User: A histidine sits among several leucines on a helical stretch of my target, a universal stress protein from Sporomusaceae. I have a 90-residue minibinder to consider for that site.

Target sequence: MIIIKPYQTILVPVDGSENSQSALAHAIYLAKQCNAALHLLHVVNLAAALSLSGYDQGHYSLLKEVQSALTETGNKVLNEAAAKIPAPVKHSISLEMGAPGQIIIDCADKCKAHLIVMGSRGLGPVKGLFMGSVSNHVMGQSPIPVLIVK

Starting binder sequence: DEDDLDKELEELVREFVKLLKKLLKADSDDAKKVMEKMEKIAMKMAKIAAENGDDEEAKQYYKLIEAVYAQAMELFDEKEGDEEEEVKED

The predicted pose of the binder on its target:
């Protein structure tokens, strides 16, 4: 017989997509059932852009503009997701920069999460061109349970 | 010419960032127009990246567009969802 610890902190990566909103809804339900807190995380993915900045300092201004815009919109995504959490469920938020899969795992450790609840895929910039590697990375590398919401 | 392509790509990314900021403040009708412009730019960047498959800089510019467009799509889905719900209830 395997006995698990109660879920006390649930990490929910959010990107604002319908898939991540569905994941948040499931996480809210679980938090109510378990008396757990939610930690909402948004990751700004600029890993590829960092390679560009290393080639030419002229692109540094462009990179900073992109980073500023993504940070602003990412904070809006986080605040709107948090507004959907009903008052009795405690929550916290964070915005991090880096490779989404690794940042999610690092964040789960930092906030001592017991469960990660996330969507099966994020949206690509053009539908159907870039999909799905973040949830695969998290499933493969996470030391804690991961609930994937389709 | 590599310099001309680089300048074109930089201009497209800067226009894309400007459109994202406009989307933050747009109502549903304006948001649709902004997204149409962003989609055209994203498709153009995808074509340039595909046509220049060995050009690492073109690929990196496209990844910048990918990051911005992901946020734009989320902002647009929120605005469109709210408007559709209001219309259907009427």
């Amino acid at each position: 017989m395997i006995i698990i610890k109660p879920y006390q902190t649930i990490l929910v990566p959010v990107d604002g997509s319908e898939n991540s909103q569905s994941a948040l809804a499931h996480a809210i339900y679980l938090a109510k059932q378990c008396n757990a807190a939610l930690h909402l995380l948004h990751v700004v993915n600029l890993a590829a852009a960092l390679s560009l900045s290393g080639y030419d300092q002229g692109h540094y201004s462009l990179l900073k503009e992109v980073q500023s815009a993504l940070t602003e919109t990412g904070n809006k995504v986080l605040n709107e997701a948090a507004a959907k959490i009903p008052a009795p469920v405690k929550h916290s938020i964070s915005l991090e920069m880096g490779a989404p899969g690794q940042i999610i795992i690092d964040c789960a450790d930092k906030c001592k999460a017991h469960l990660i609840v996330m969507g099966s895929r994020g949206l690509g910039p053009v539908k159907g061109l870039f999909m799905g590697s973040v949830s695969n990375h998290v499933m493969g590398q996470s030391p804690i349970p991961v609930l994937i919401v389709k | 010419d590599e310099d001309d392509l680089d300048k074109e790509l930089e201009e497209l990314v800067r226009e894309f960032v400007k459109l994202l900021k406009k989307l933050l403040k747009a109502d549903s009708d304006d948001a649709k127009k902004v997204m149409e412009k962003m989609e055209k730019i994203a498709m153009k960047m995808a074509k340039i990246a595909a046509e220049n498959g060995d050009d690492e800089e073109a690929k990196q510019y496209y990844k910048l567009i990918e990051a911005v467009y992901a946020q734009a799509m989320e902002l647009f889905d929120e605005k469109e969802g709210d408007e559709e719900e209001e219309v259907k209830e009427d």

Expert: The structures and binding outcomes here are all computed estimates, which only experiments could confirm. Each step swaps residues in the running best binder, initially your starting design.

User: If E57R+Y69R were built, would it beat the running best at binding the target?

Expert: Probably not; it is predicted to fall short. Both swaps put positive charge on binder helix 3, replacing an acid and an aromatic ring. Neither design has a reliable placement on the target, so contacts cannot explain the loss.

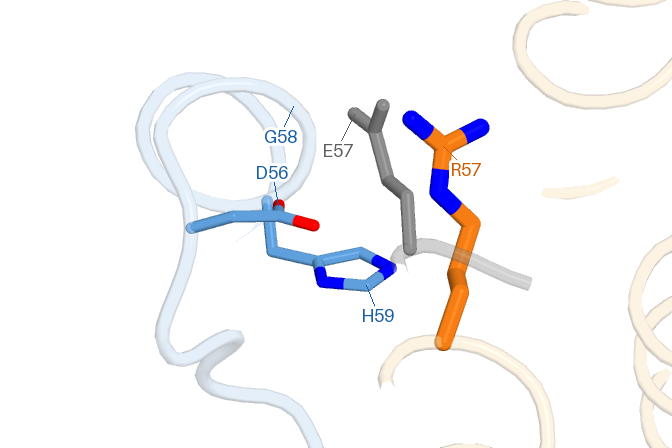
E57R near target D56, G58 and H59, with the old binder laid onto the new pose, the old side chain gray, the new one orange and target residues blue. Here and below, any dashes link polar atoms that lie close in one sampled model; some don't hold up in repeat predictions, and the text doesn't count them.

User: Does V68F+E74Q+L75E outperform the running best?

Expert: No, it is predicted to underperform. Helix 3 gains a bulky ring, loses one acid and takes another in place of a leucine. The pose remains uncertain, leaving the cause open.

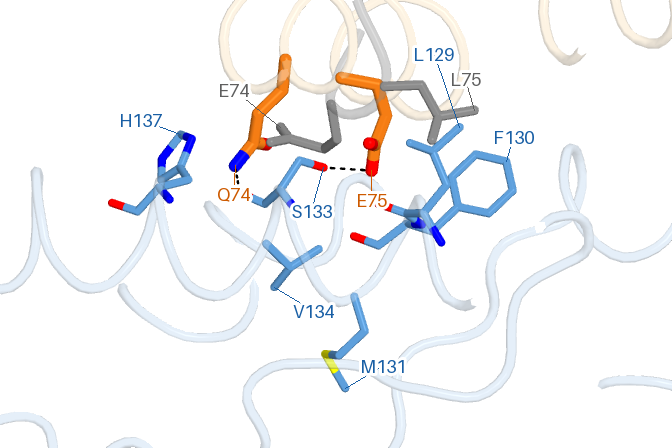
E74Q and L75E near target L129, F130, M131 and H137, with the old binder laid onto the new pose.

User: Is E57R+E78D expected to keep, gain or lose binding?

Expert: It is expected to lose binding, so the starting design stays. These helix 3 swaps reverse one charge and shorten an acid, again without a dependable pose. E57R features in two losses, but is alone in neither.

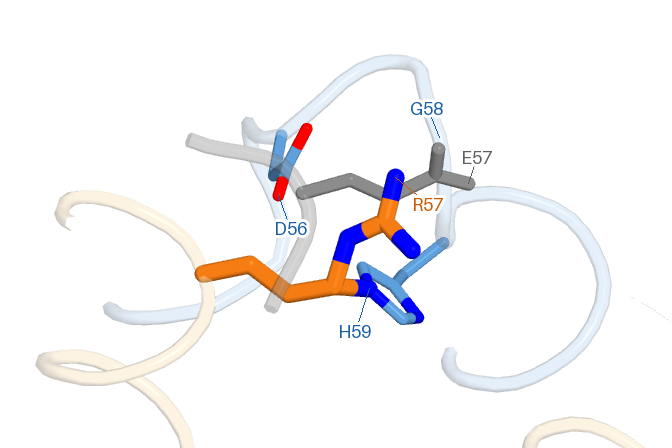
E57R beside target D56, G58 and H59, with the old binder overlaid on the new pose.

User: Would K21R+E78T, once built, beat the running best?

Expert: Most likely, yes: predicted binding improves, and a credible pose appears. On binder helix 1, R21 forms a salt bridge with target E72, hydrogen-bonds to S68 and rests against A69. On helix 3, T78 only grazes target G16, Q21, V77 and E80.

Arginine's broad charged tip can engage more partners than lysine's, while removing binder E78 may ease repulsion from target E80. Either could contribute, and both swaps carry forward.

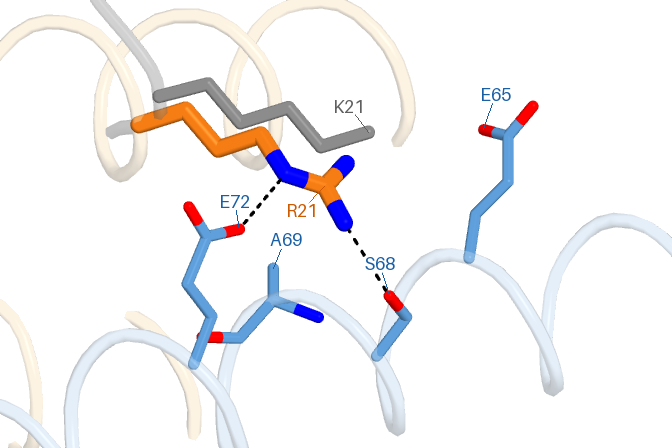
K21R with target E65, S68, A69 and E72.

User: Does A70Y bind better than this new running best?

Expert: No, it is modelled as binding worse. Neither alanine nor tyrosine holds a consistent target contact at this helix 3 position, so the interface offers no explanation.

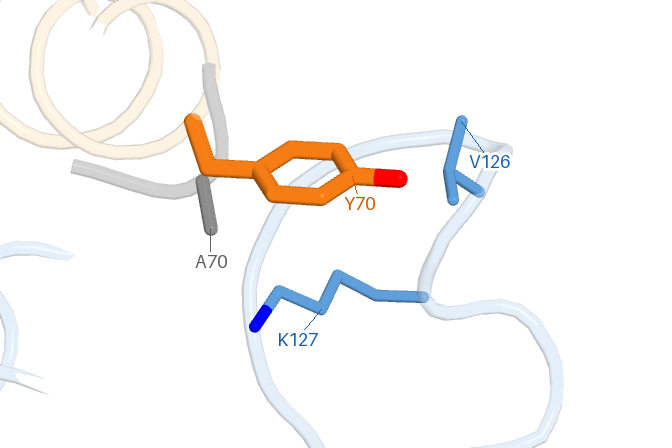
A70Y with target V126 and K127.

User: Should I expect A70V+Q71M to keep, gain or lose binding?

Expert: Expect a large loss. On helix 3, A70 has no lasting target contact, but Q71 hydrogen-bonds to target H42, T73 and the backbone of L70, and also lies against L70. Methionine cannot reproduce that network, and the variant has no trustworthy pose. The missing bonds may matter, but so may valine's poorer fit in a helix.

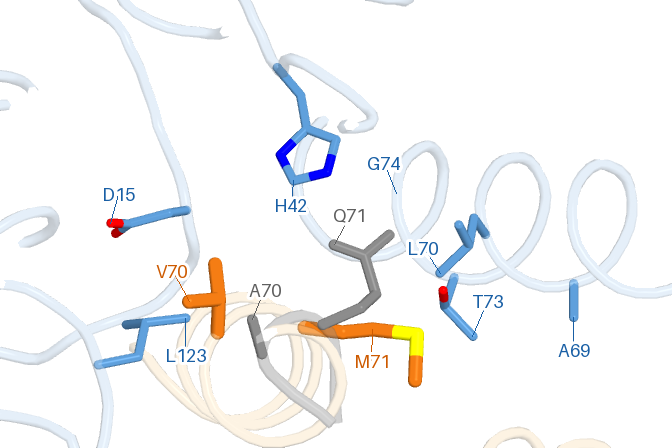
Q71M and A70V near target H42, L70 and T73, with the variant laid onto the earlier pose.

User: Assuming E10T+L20M+D77E were made, would it beat the running best?

Expert: Probably not; its computed binding falls short. On helix 1, E10 leans on target L62, whereas the shorter T10 only brushes H59 and L62. Binder L20 meets target A69 and T73, but M20 keeps only T73. On helix 3, D77 rests on target S17, while E77 merely skims G16, S17 and E18.

Elsewhere, binder Y61 gains contact with target H59, and binder K79 approaches the similarly charged target K76. Looser packing and repulsion could explain the loss, though no swap is isolated.

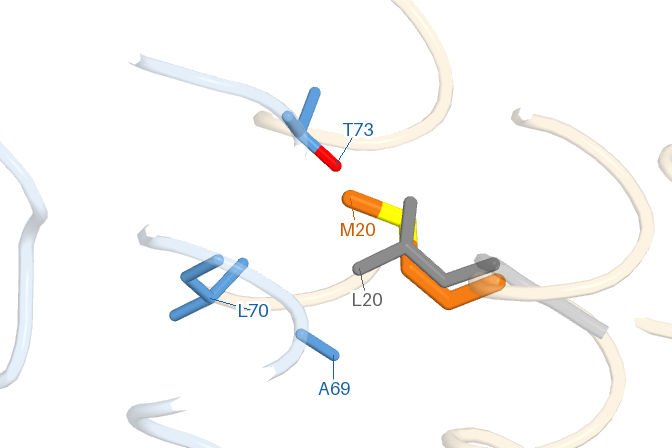
L20M with target A69, L70 and T73.

User: Does R21F outperform the running best?

Expert: No, it is predicted to underperform by a wide margin. Phenylalanine can supply neither arginine's salt bridge to target E72 nor its hydrogen bond to S68, and the pose becomes uncertain. This single swap suggests that the polar patch facing this part of helix 1 needs a polar, probably positive, partner.

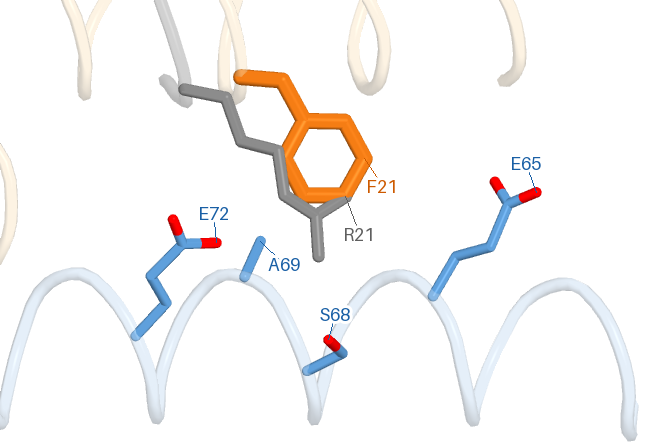
R21F near target E65, S68, A69 and E72, with the variant laid onto the earlier pose.

User: I'd like to know whether L24F+L64M keeps, gains or loses binding.

Expert: It is predicted to lose binding. Binder L24, on helix 1, lies against target E72, T73 and K76. Binder L64, on helix 3, sits on the nonpolar target residues A48, A49 and V66. Both replacements are hydrophobic, yet the variant cannot be placed reliably, so leucine's shape may matter at one or both positions.

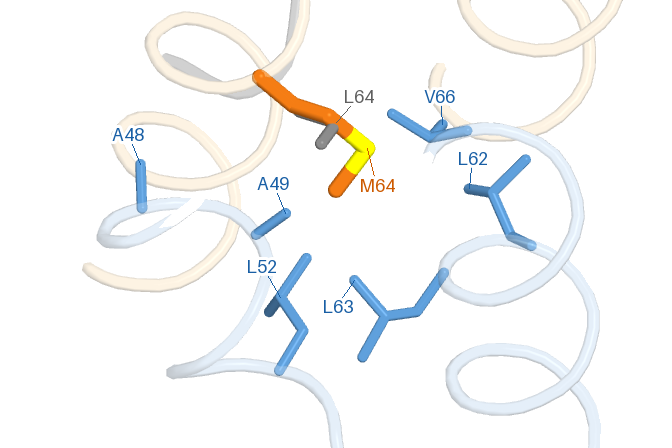
L64M with target A48, A49, L52 and V66.

User: If E74R were built, would it beat the running best?

Expert: Probably not; they are predicted to be about even. On helix 3, E74 presses against target D15, acid beside acid, and R74 turns that into a salt bridge. However, binder Q60 loses contact with target S51, and binder Q71 loses its hydrogen bonds to target H42 and the L70 backbone. Those losses may offset the better charge pairing. The swap is not kept.

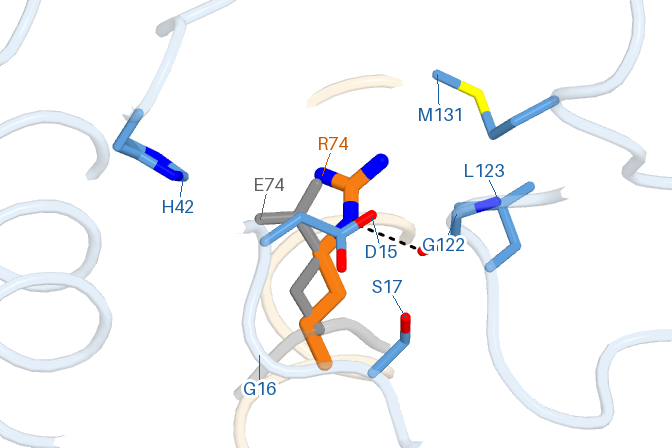
E74R with target D15, G16, S17 and H42.

User: Does R21P+E74K bind better than the running best?

Expert: No, its predicted binding is far worse, with no dependable pose. Proline removes the arginine that engages target S68, A69 and E72, and may distort helix 1. Lysine on helix 3 could in principle suit target D15 better than glutamate does. The earlier single swaps make R21P the likelier cause, though this pair cannot settle it.

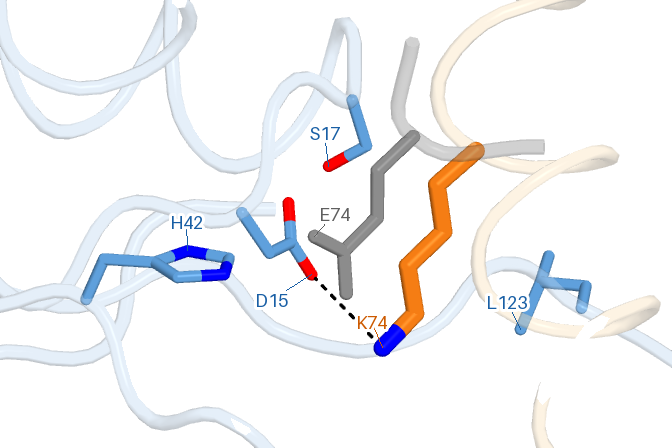
E74K with target D15, S17, H42 and L123.

User: Is T78Y likely to keep, gain or lose binding?

Expert: It is expected to keep about the same binding. Where threonine only grazes the surface from helix 3, tyrosine lies against target Q21, V77, E80, A81 and K84. Binder E39 and Y69 also pick up target V126. The added contact brings no clear benefit, for no evident reason, and T78 stays.

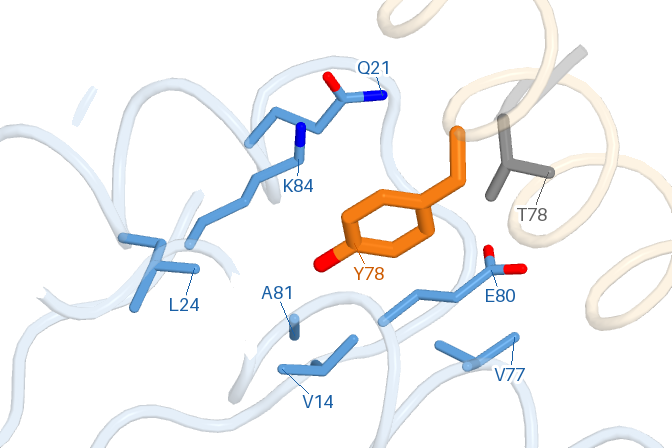
T78Y with target Q21, V77, E80, A81 and K84.

User: Would F16Q+Q60G, if made, beat the running best?

Expert: Probably not; it is predicted to fall far short, and its placement is uncertain. Glycine removes the helix 3 side chain that rests on target S51 and L52, and tends to loosen helices. F16, on helix 1, makes no consistent target contact but may support the binder's own core. Either swap could be responsible.

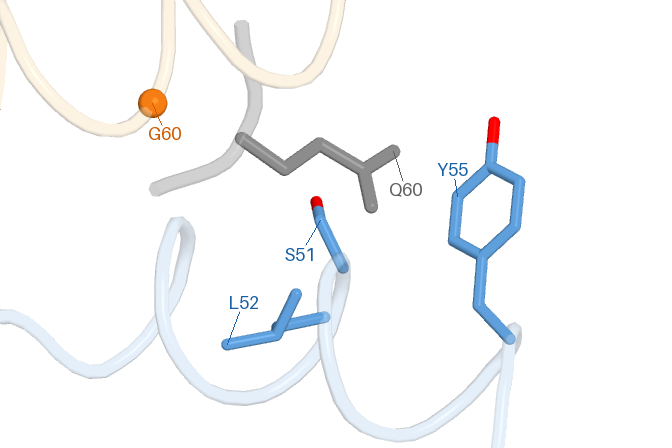
Q60G near target S51, L52 and Y55, with the variant laid onto the earlier pose.

User: Does R14H+L64T+E74D outperform the running best?

Expert: No, it underperforms heavily in the predictions. Beforehand, R14 on helix 1 leans on target L62. On helix 3, L64 covers target A48, A49 and V66, and E74 meets target D15. All three side chains get shorter, threonine brings polarity to a nonpolar patch, and aspartate retains the negative charge. Lost packing is plausible, but there is no reliable pose to check.

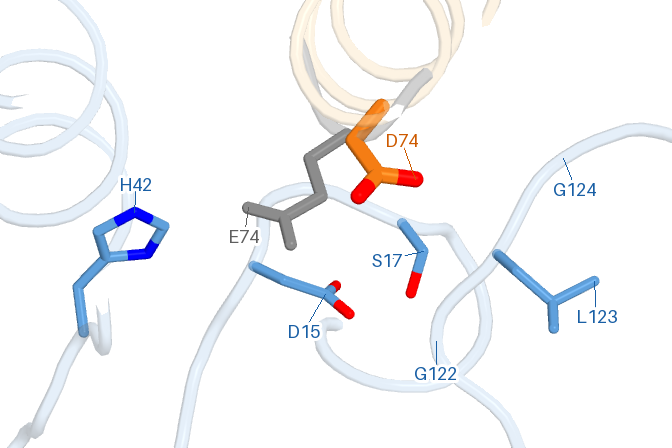
E74D with target D15, S17, H42 and L123.

User: Should A49V+Q71P+L75I keep, gain or lose binding?

Expert: It is predicted to gain binding, and all three swaps carry forward. Position 49, on helix 2, has no stable target contact before or after. On helix 3, P71 gives up glutamine's hydrogen bonds and just brushes target L70 and T73, while I75 keeps leucine's contact with target T73 but not K76. Binder Y61 gains packing against target H59, and binder L20 loses target T73.

These contacts do not readily explain the gain, though proline might reshape the helix. Evidently the Q71 network is dispensable in this combination, so its loss alone is a doubtful explanation for A70V+Q71M.

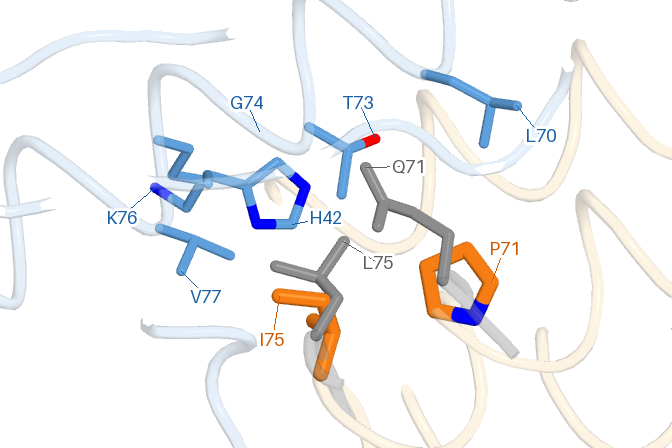
Q71P and L75I with target H42, L70, T73, K76 and V77.

User: Assuming V13E+E57L+E74H were built, would it beat the running best?

Expert: Probably not; modelled binding falls far short. In the running best, V13 on helix 1 sits against target L62. On helix 3, E57 skims target H59 and E74 now rests on target S17. The variant has no convincing pose. Putting a charge against that leucine could be costly, but the other swaps may share the blame.

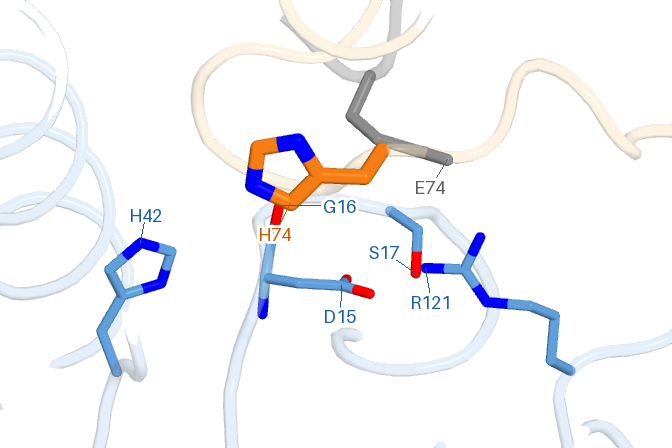
E74H near target D15, G16, S17 and H42, with the variant laid onto the earlier pose.

User: Does Y61W outperform the running best?

Expert: Yes, it is predicted to outperform by a large margin, and it is kept. On helix 3, tyrosine hydrogen-bonds to target H59 and lies against H59 and L62. Tryptophan gives up that bond but keeps the packing and also reaches target L52. Its broader ring probably covers this leucine-rich surface better.

Nearby, binder E10 gains a hydrogen bond and packing with target H59, while binder D6 loses its bond to H59 and approaches another acid, target D56. Binder L64 and E74 lose contact with target L63 and S17, respectively. The benefit apparently outweighs these costs.

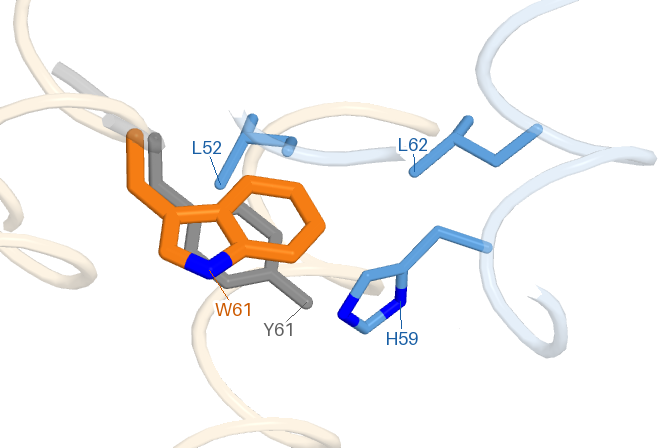
Y61W with target L52, H59 and L62, with the old binder laid onto the new pose.

User: Which design is best overall?

Expert: The one carrying K21R+A49V+Y61W+Q71P+L75I+E78T, which has a confidently modelled interface and is predicted to bind far better than the start.

Final binder sequence: DEDDLDKELEELVREFVKLLRKLLKADSDDAKKVMEKMEKIAMKMAKIVAENGDDEEAKQWYKLIEAVYAPAMEIFDTKEGDEEEEVKED

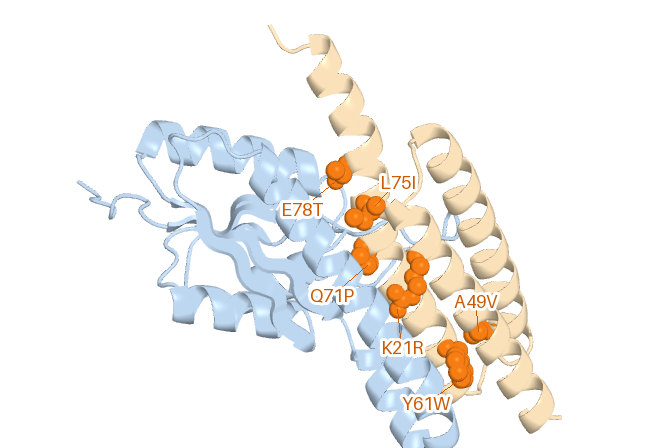
The whole final complex, with the target pale blue, the binder pale orange and side chains that differ from the start as orange spheres.

User: What does this target want from a binder?

Expert: The predictions favor an interface carried by helices 1 and 3. Single swaps give the clearest support to tryptophan at binder position 61, across target L52, H59 and L62, and arginine at 21, paired with target E72.

Around these, the favored design has aliphatic side chains: binder V13 on target L62, L20 and L24 along target T73, and L64 on target A48, A49, L52 and V66. Binder E10 and E57 hydrogen-bond to target H59, and binder Q60 rests on target S51 and L52. Binder V49, P71, I75 and T78 improve the predictions only as parts of combinations.

The predictions argue against phenylalanine at binder position 21 and tyrosine at 70. More tentatively, because the swaps come in groups, they disfavor proline at 21, an acid at 13, glycine at 60 and replacing the leucines at 20, 24 and 64. A new salt bridge at 74 or a larger ring at 78 leaves predicted binding about level, so extra contacts alone are not enough.